The target is a phosphoesterase from the Bacillaceae. The site is a patch of helices and loops with exposed aromatic rings, backbone groups and a lysine, and the binder is a helical miniprotein of 67 residues.

Target sequence: MARALIISDTHGLTEEVAKAASLFSFDRAFHCGDFCVDENRFPFNKMTLVKGNNDVHAAVPLDQELEWQGIRFFVTHGHTYQVHYSMLQLKYRAQEASAQVVLFGHTHHPVCFEEEGIIYVNPGSFKEPRGFSKPTFILLDIEGDEGDKQLQFTYYDHRYQQVPELSRTFRLRA

Starting binder: SKEAEAEELLKKAQGGGAVEVFREYIEYHMKVQGDPAPLYAAYIVLEKHDPELAELFDKVWDEVAAE

Folding the sequences together gives this model.
Amino acid sequence: MARALIISDTHGLTEEVAKAASLFSFDRAFHCGDFCVDENRFPFNKMTLVKGNNDVHAAVPLDQELEWQGIRFFVTHGHTYQVHYSMLQLKYRAQEASAQVVLFGHTHHPVCFEEEGIIYVNPGSFKEPRGFSKPTFILLDIEGDEGDKQLQFTYYDHRYQQVPELSRTFRLRA
Amino acid sequence: SKEAEAEELLKKAQGGGAVEVFREYIEYHMKVQGDPAPLYAAYIVLEKHDPELAELFDKVWDEVAAE
Repeated sequence: MARALIISDTHGLTEEVAKAASLFSFDRAFHCGDFCVDENRFPFNKMTLVKGNNDVHAAVPLDQELEWQGIRFFVTHGHTYQVHYSMLQLKYRAQEASAQVVLFGHTHHPVCFEEEGIIYVNPGSFKEPRGFSKPTFILLDIEGDEGDKQLQFTYYDHRYQQVPELSRTFRLRA
Repeated sequence: SKEAEAEELLKKAQGGGAVEVFREYIEYHMKVQGDPAPLYAAYIVLEKHDPELAELFDKVWDEVAAE
């Protein structure tokens, strides 16, 4: 079984991010952009990072395509795909990348849904929530064998309490 | 506890040989246990008490992770 921390739009919070990471067991951390500090500053230097619209000087890629646990991830902040206006450009880009899971940020809206076999996930903002009343982040649990995996996205709030109304589980088959 | 382990780590590192002390700790948690949460907790304790040791721990962590 594998677990990922998924966090976004932390907007300068550093000690608080390190604290959240210290409280949970996980194998990997993804940050969907707008960390707004030096990318080499702890704990961001331990994460898979992408550049948000407010990370102008960060030496990290705008997007990352990677395979982890046999799942193809596409990670982006989303601002380059105009996600605050429409998901259309991001959906086309995800299809081009053959992504199975898309992690994004920018809107500060926690969303987690599947469309045409691709799972789209925004963990919300760790600092400045929109579309939900509390700051949030995600723990992703991956279970199962190659070709038949279950992905459980559990949202947590700023007090480290589960947010079941946002949380979703999906099944990915090869 | 992770905090108790981190306090012991701090004392060992302050006693000398910090690079090797940190390397052993990081390899255990990262490669044997497969759980980095204790490393985050260790950094927090180190940063509070000895920021220079925290910076060294951070660097050794990157080196071990790159192997």

Every structure here is computed, and every change in binding is a model's judgement of the interface, not a measurement. Each candidate is built on the current lead, the best design so far, and compared with it. Mutated residues always belong to the binder, and the residues they touch belong to the target.

Q: What happens with leucine in place of Pro36 and histidine in place of Tyr43? Both sit in the binder's third helix, the proline against the target's Phe26 and the tyrosine against Phe42.

A: Predicted affinity increases greatly, and this becomes the current lead. Leu36 rests on Phe26 and Asp27 and forms a backbone-to-backbone hydrogen bond with Phe26, while His43 stays on Phe42. Proline has no amide hydrogen to donate, so the new bond is a plausible cause, though histidine may contribute.

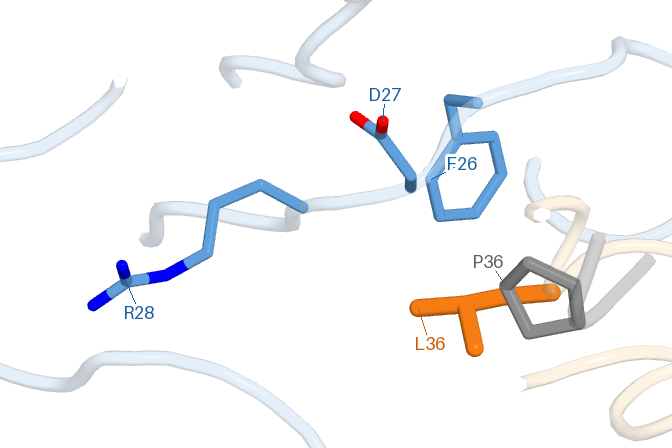
Leucine in place of Pro36 near Phe26, Asp27 and Arg28, with the old side chain gray, the new one orange and target residues blue. Only one of the repeated predictions is pictured each time, with dashes for its possible hydrogen bonds; a bond that most other predictions lack is treated as absent in the text.

Q: How about lysine in place of Leu36, glycine in place of Ala37 and arginine in place of Asp62? Ala37 lies against Ser22, and Asp62, in the fourth helix, forms a salt bridge with Lys46.

A: The candidate ranks about the same, so the lead stays. Lys36 keeps the backbone bond and adds one to Asp27's backbone, and the binder's Lys2 bonds to the backbone of Ser22 and Phe24. These gains may offset Gly37's minimal contact and Arg62's positive charge beside Lys46.

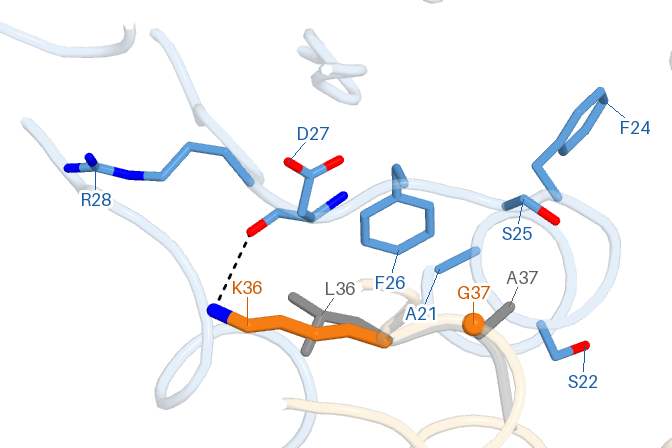
Lysine in place of Leu36 and glycine in place of Ala37, beside the target stretch from Ala21 to Arg28.

Q: What follows from methionine in place of Ala37 and tyrosine in place of Ile44, third-helix residues that touch Ser22 and Ala18 respectively?

A: It ranks worse. Met37 reaches Leu23, Phe24 and Ser25, and Tyr44 lies on Lys19. Both abandon their former partners, which suggests that one or both are too bulky for the original fit.

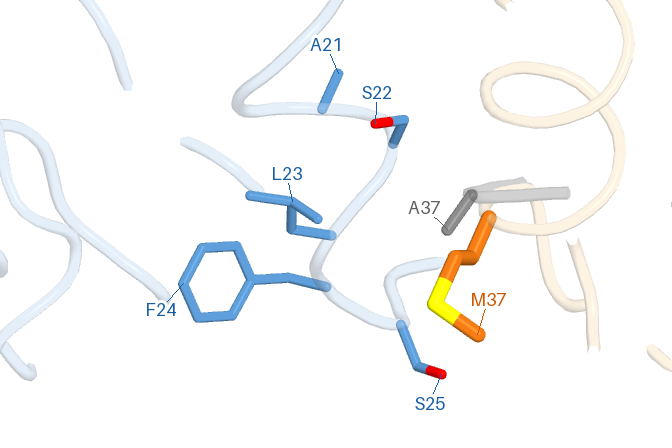
Methionine in place of Ala37, with target residues Ala21 to Ser25.

Q: Suppose there is arginine in place of Lys2 and aspartate in place of both Leu36 and His43? Lys2, in the first helix, only grazes Ser22 and Leu23; Leu36 covers Phe26 and Asp27, and His43 meets Phe42.

A: Predicted affinity decreases. Arg2 hydrogen-bonds to Ser22, Phe24 and Ser25, and Asp36 keeps the backbone bond but loses touch with Asp27. A likely cost is placing negative charges against aromatic rings and near the target's own aspartate.

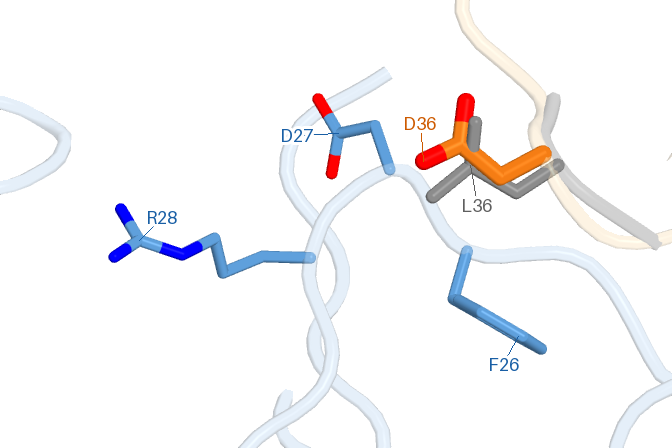
Aspartate in place of Leu36, with Phe26, Asp27 and Arg28.

Q: What about tyrosine in place of Glu27, a second-helix residue with no steady target contact, and proline in place of Leu36, which bonds to Phe26's backbone?

A: This ranks far worse. Tyr27 remains off the interface. Pro36 still touches Phe26, but its backbone bond disappears, as does the one from the binder's Asp35 to Phe26. That supports the importance of these bonds, although the tyrosine's effect cannot be separated.

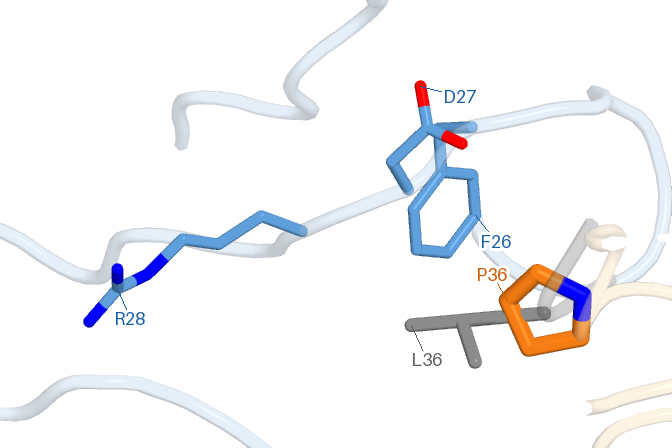
Proline in place of Leu36, with Phe26, Asp27 and Arg28.

Q: How does the binder fare with phenylalanine in place of Asp35 and glutamate in place of Trp61? Asp35, in the loop before the third helix, hydrogen-bonds to Ser25 and Phe26's backbone; Trp61, in the fourth helix, lies on Phe42 and Lys46.

A: Predicted affinity decreases sharply, and the model cannot place the binder reliably. Losing a polar anchor and a broad aromatic surface together is probably responsible.

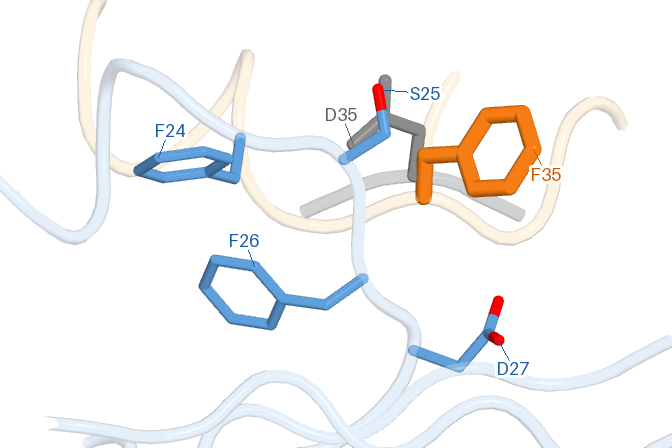
Phenylalanine in place of Asp35, with target residues Phe24 to Asp27.

Q: What comes of glutamate in place of Asp35, phenylalanine in place of Tyr40 and valine in place of Ile44? Asp35 holds Ser25 and Phe26, and Ile44 touches Ala18. Tyr40, in the third helix, nestles among Ala21, Ser22, Phe26, Phe42, Pro43 and Lys46.

A: Conservative as the mutations are, the candidate ranks far worse. Phe40 and Val44 keep the same partners, but Glu35 loses the hydrogen bonds. Its extra length is the likeliest culprit, suggesting that charge alone is not enough here.

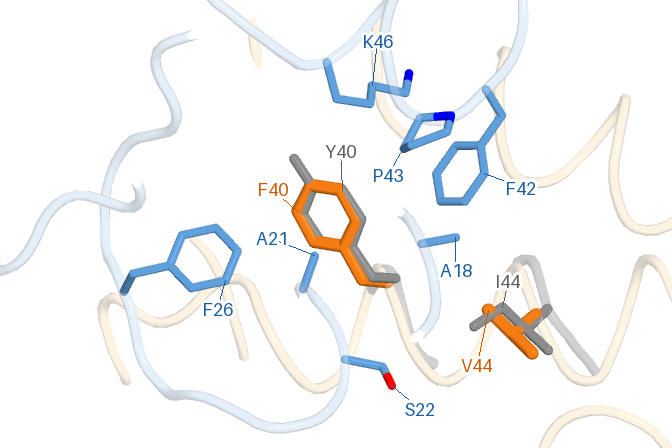
Phenylalanine in place of Tyr40 and valine in place of Ile44, with Ala18, Ala21, Ser22, Phe26, Phe42, Pro43 and Lys46.

Q: And leucine in place of Asp35, alanine in place of Leu36 and leucine in place of Ala37? The original residues together cover Ser22 and Ser25 to Asp27.

A: There is a large decrease in predicted affinity, and no dependable binding arrangement emerges. Leu35 cannot make aspartate's side-chain hydrogen bonds, which may explain it, though its neighbours could share the blame.

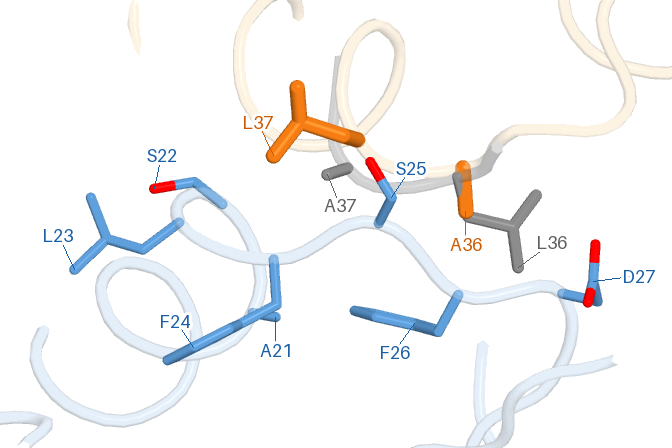
Leucine in place of Ala37 and alanine in place of Leu36, with target residues Ala21 to Asp27.

Q: What is the effect of phenylalanine in place of the binder's Tyr25, a second-helix residue without lasting target contact?

A: The candidate ranks better and becomes the current lead. Phe25 makes no steady contact either, so the interface does not explain the gain. Removing the hydroxyl might suit the binder's own packing.

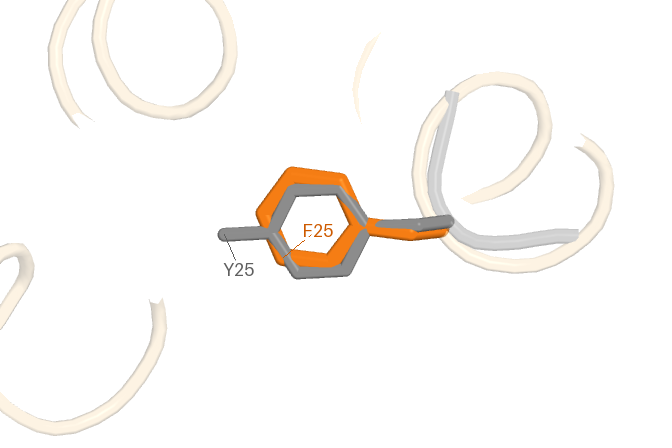
Phenylalanine in place of Tyr25, with no target residue near enough to draw.

Q: What if there is leucine in place of His43 and glutamate in place of Trp61? Both originals touch Phe42, and the tryptophan also meets Lys46.

A: Predicted affinity decreases greatly. Leu43 stays on Phe42, while Glu61 leaves it and forms a salt bridge with Lys46. The binder's Glu3 also pairs with Lys19, but its Asp58 loses a backbone hydrogen bond to Lys46. New charge pairs apparently cannot make up for the missing rings.

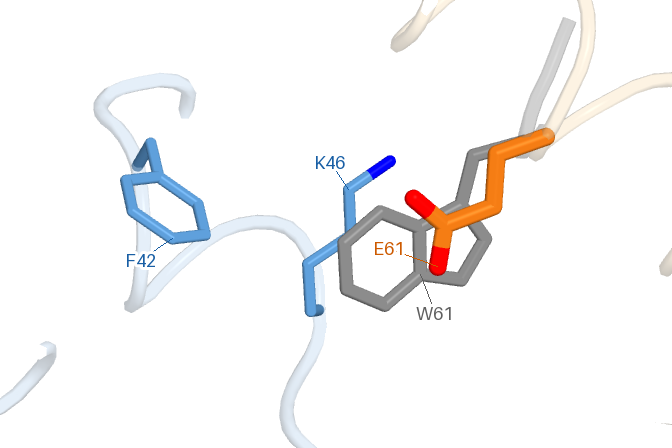
Glutamate in place of Trp61, with Phe42 and Lys46.

Q: How about serine in place of Ala41, methionine in place of Trp61 and glutamine in place of Asp62? Ala41, in the third helix, brushes Ser22; Trp61 spans Phe42 and Lys46, and Asp62 pairs with Lys46.

A: This candidate ranks far worse. Ser41 scarcely meets Ser22, Gln62 only skims Asn45, and Met61 touches Lys46 but not Phe42. Asp58's backbone bond again vanishes. Tryptophan's broad ring may be what seats this helix, although it is not changed alone.

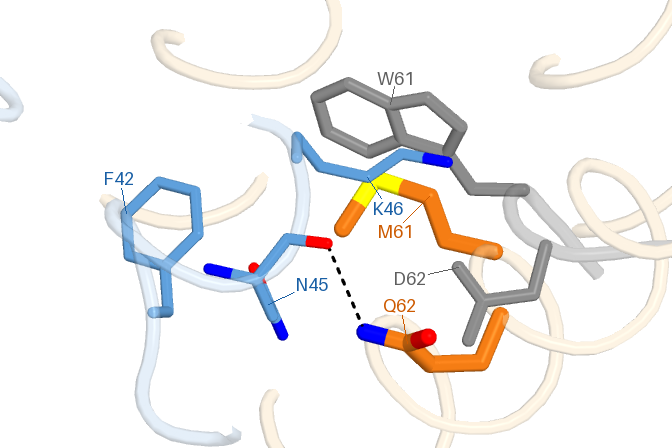
Methionine in place of Trp61 and glutamine in place of Asp62, with Phe42, Asn45 and Lys46.

Q: What does glutamate in place of Val32 do? This second-helix valine has no steady partner on the target.

A: Predicted affinity decreases. Glu32 also stays clear of the target, and Asp58 gains some packing against Lys46, so the contacts leave the loss unexplained.

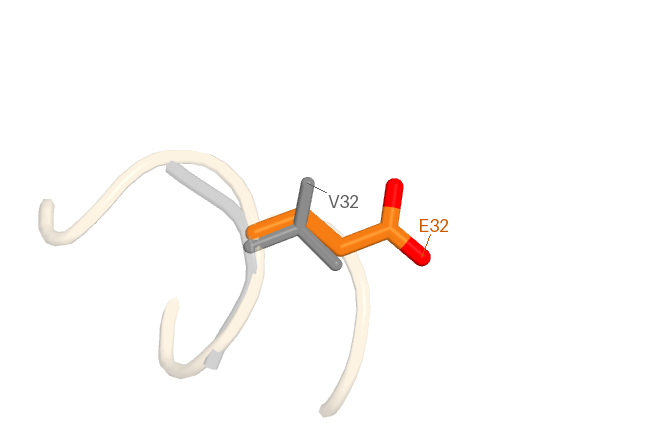
Glutamate in place of Val32, with no target residue near enough to draw.

Q: What happens with tyrosine in place of Val45, lysine in place of Glu52 and serine in place of Asp62? The first two, in the third and fourth helices, lie off the interface; Asp62 has its salt bridge with Lys46.

A: Predicted affinity increases, and all three mutations enter the current lead. Ser62 hydrogen-bonds to Lys46, while Tyr45 and Lys52 make no steady contact. The salt bridge appears dispensable, but the gain cannot be assigned to any one mutation.

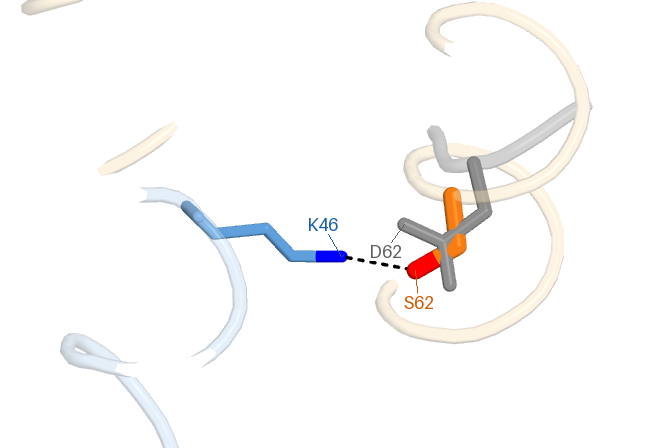
Serine in place of Asp62, with Lys46.

Q: What about glycine in place of Asp35, which now touches Met1 as well as bonding to Ser25 and Phe26?

A: It ranks far worse. Gly35 only grazes Ser25, Phe26 and Asp27, and the hydrogen bonds are gone. This single mutation isolates the aspartate's value, which probably lies in a short side chain that meets the target loop precisely.

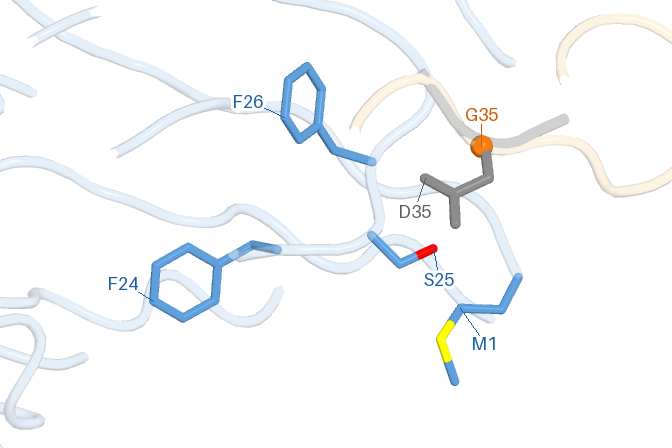
Glycine in place of Asp35, with Met1, Phe24, Ser25 and Phe26.

Q: Suppose we have histidine in place of Ala37, phenylalanine in place of Tyr40 and glutamine in place of Asp58? Ala37 meets Ser22, and Tyr40 sits between Phe26 and Phe42. Asp58, in the fourth helix, hydrogen-bonds to Asn45 and Lys46 and forms a salt bridge with the lysine.

A: The candidate ranks worse. His37 spreads onto Phe24, Ser25 and Phe26, and Phe40 keeps tyrosine's partners. Gln58 retains the hydrogen bonds and touches Phe42 but loses the salt bridge. That loss, crowding at 37 or the missing hydroxyl could each contribute.

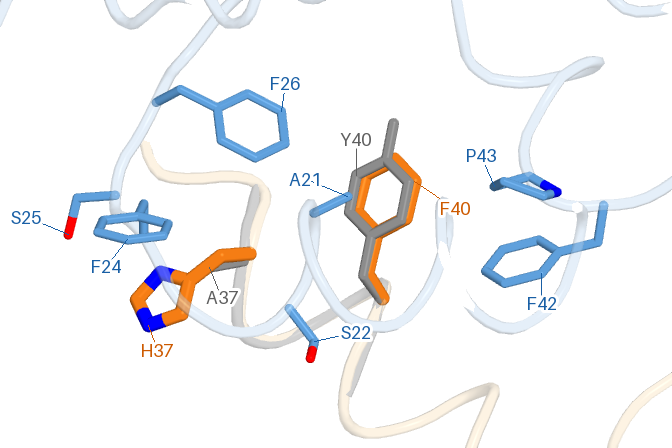
Phenylalanine in place of Tyr40 and histidine in place of Ala37, with Ser22, Phe24, Ser25, Phe26 and Phe42.

Q: What follows from glutamine in place of Ala41, which makes only glancing contact with Ser22?

A: Predicted affinity decreases. Gln41 presses on Ser22 and bonds to its backbone, but Asp35 loses Met1, Ala37 loses Ser22 and Tyr40 loses Lys46. The longer side chain seems to nudge the helix out of position.

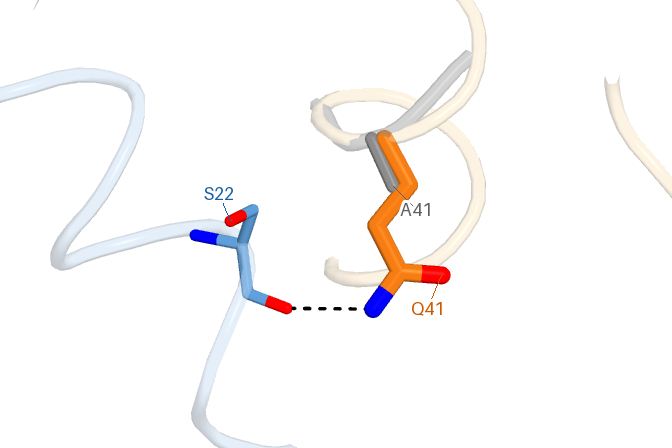
Glutamine in place of Ala41, with Ser22.

Q: How does it go with phenylalanine in place of His43, methionine in place of Ile44 and proline in place of Asp58? The originals touch Phe42, Ala18, and Asn45 with Lys46, respectively.

A: The design ranks far worse. Phe43 stays on Phe42, Met44 extends to Lys19, and Tyr40 gains a bond to Lys46's backbone. Pro58 keeps only the backbone hydrogen bond to Lys46. Losing aspartate's side-chain interactions and straining the helix with proline are plausible causes.

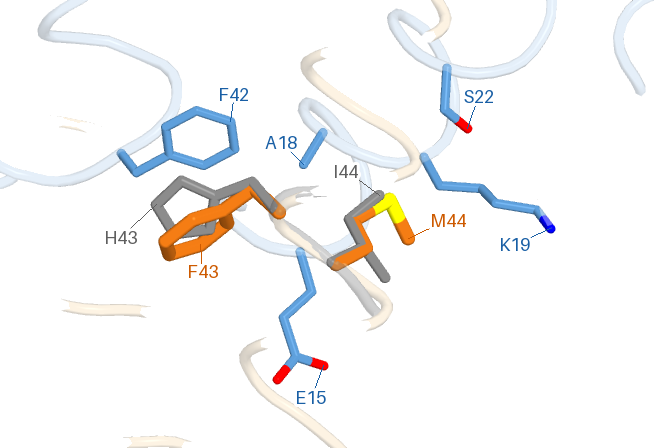
Methionine in place of Ile44 and phenylalanine in place of His43, with Ala18, Lys19 and Phe42.

Q: What is the result of lysine in place of Tyr40, whose ring lies among Ala21, Ser22, Phe26, Phe42, Pro43 and Lys46?

A: Predicted affinity decreases steeply, and the binder's placement becomes uncertain. A flexible, charged side chain is probably a poor substitute for a ring in this largely nonpolar hollow.

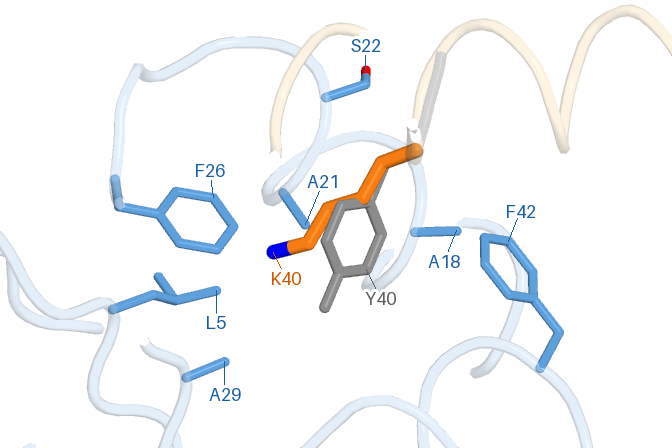
Lysine in place of Tyr40, overlaid on the lead's pose, with Ala21, Ser22, Phe26 and Phe42.

The best design overall carries Phe25, Leu36, His43, Tyr45, Lys52 and Ser62. It ranks far better than the start, and its interface is predicted with confidence.

Final binder: SKEAEAEELLKKAQGGGAVEVFREFIEYHMKVQGDLAPLYAAHIYLEKHDPKLAELFDKVWSEVAAE

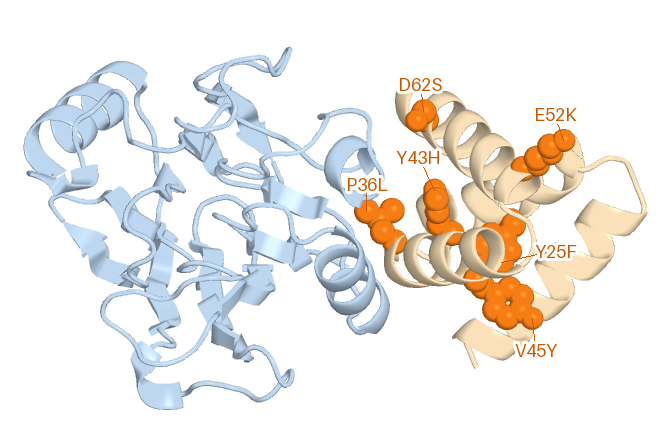
The final complex, with the target pale blue, the binder pale orange and side chains that differ from the start as orange spheres.

The predictions favor a binder with a nonpolar centre flanked by polar anchors. At the centre, binder position 40 wants an aromatic ring, with tyrosine the best seen, between the target's Phe26 and Phe42. Trp61 and His43 also cover Phe42, and Ile44 meets Ala18. On one flank, position 35 wants aspartate to bond with Ser25 and Phe26, and position 36 wants a residue such as leucine whose backbone can bond to Phe26. On the other, Asp58 holds Asn45 and Lys46, while serine suffices at 62. Small alanines suit 37 and 41, facing Ser22.

The predictions argue against replacing Asp35, even with glutamate, and against lysine at 40 or glutamine at 41. Less certainly, since other mutations came with them, they disfavor proline at 36 or 58, bulk at 37, and giving up the tryptophan at 61.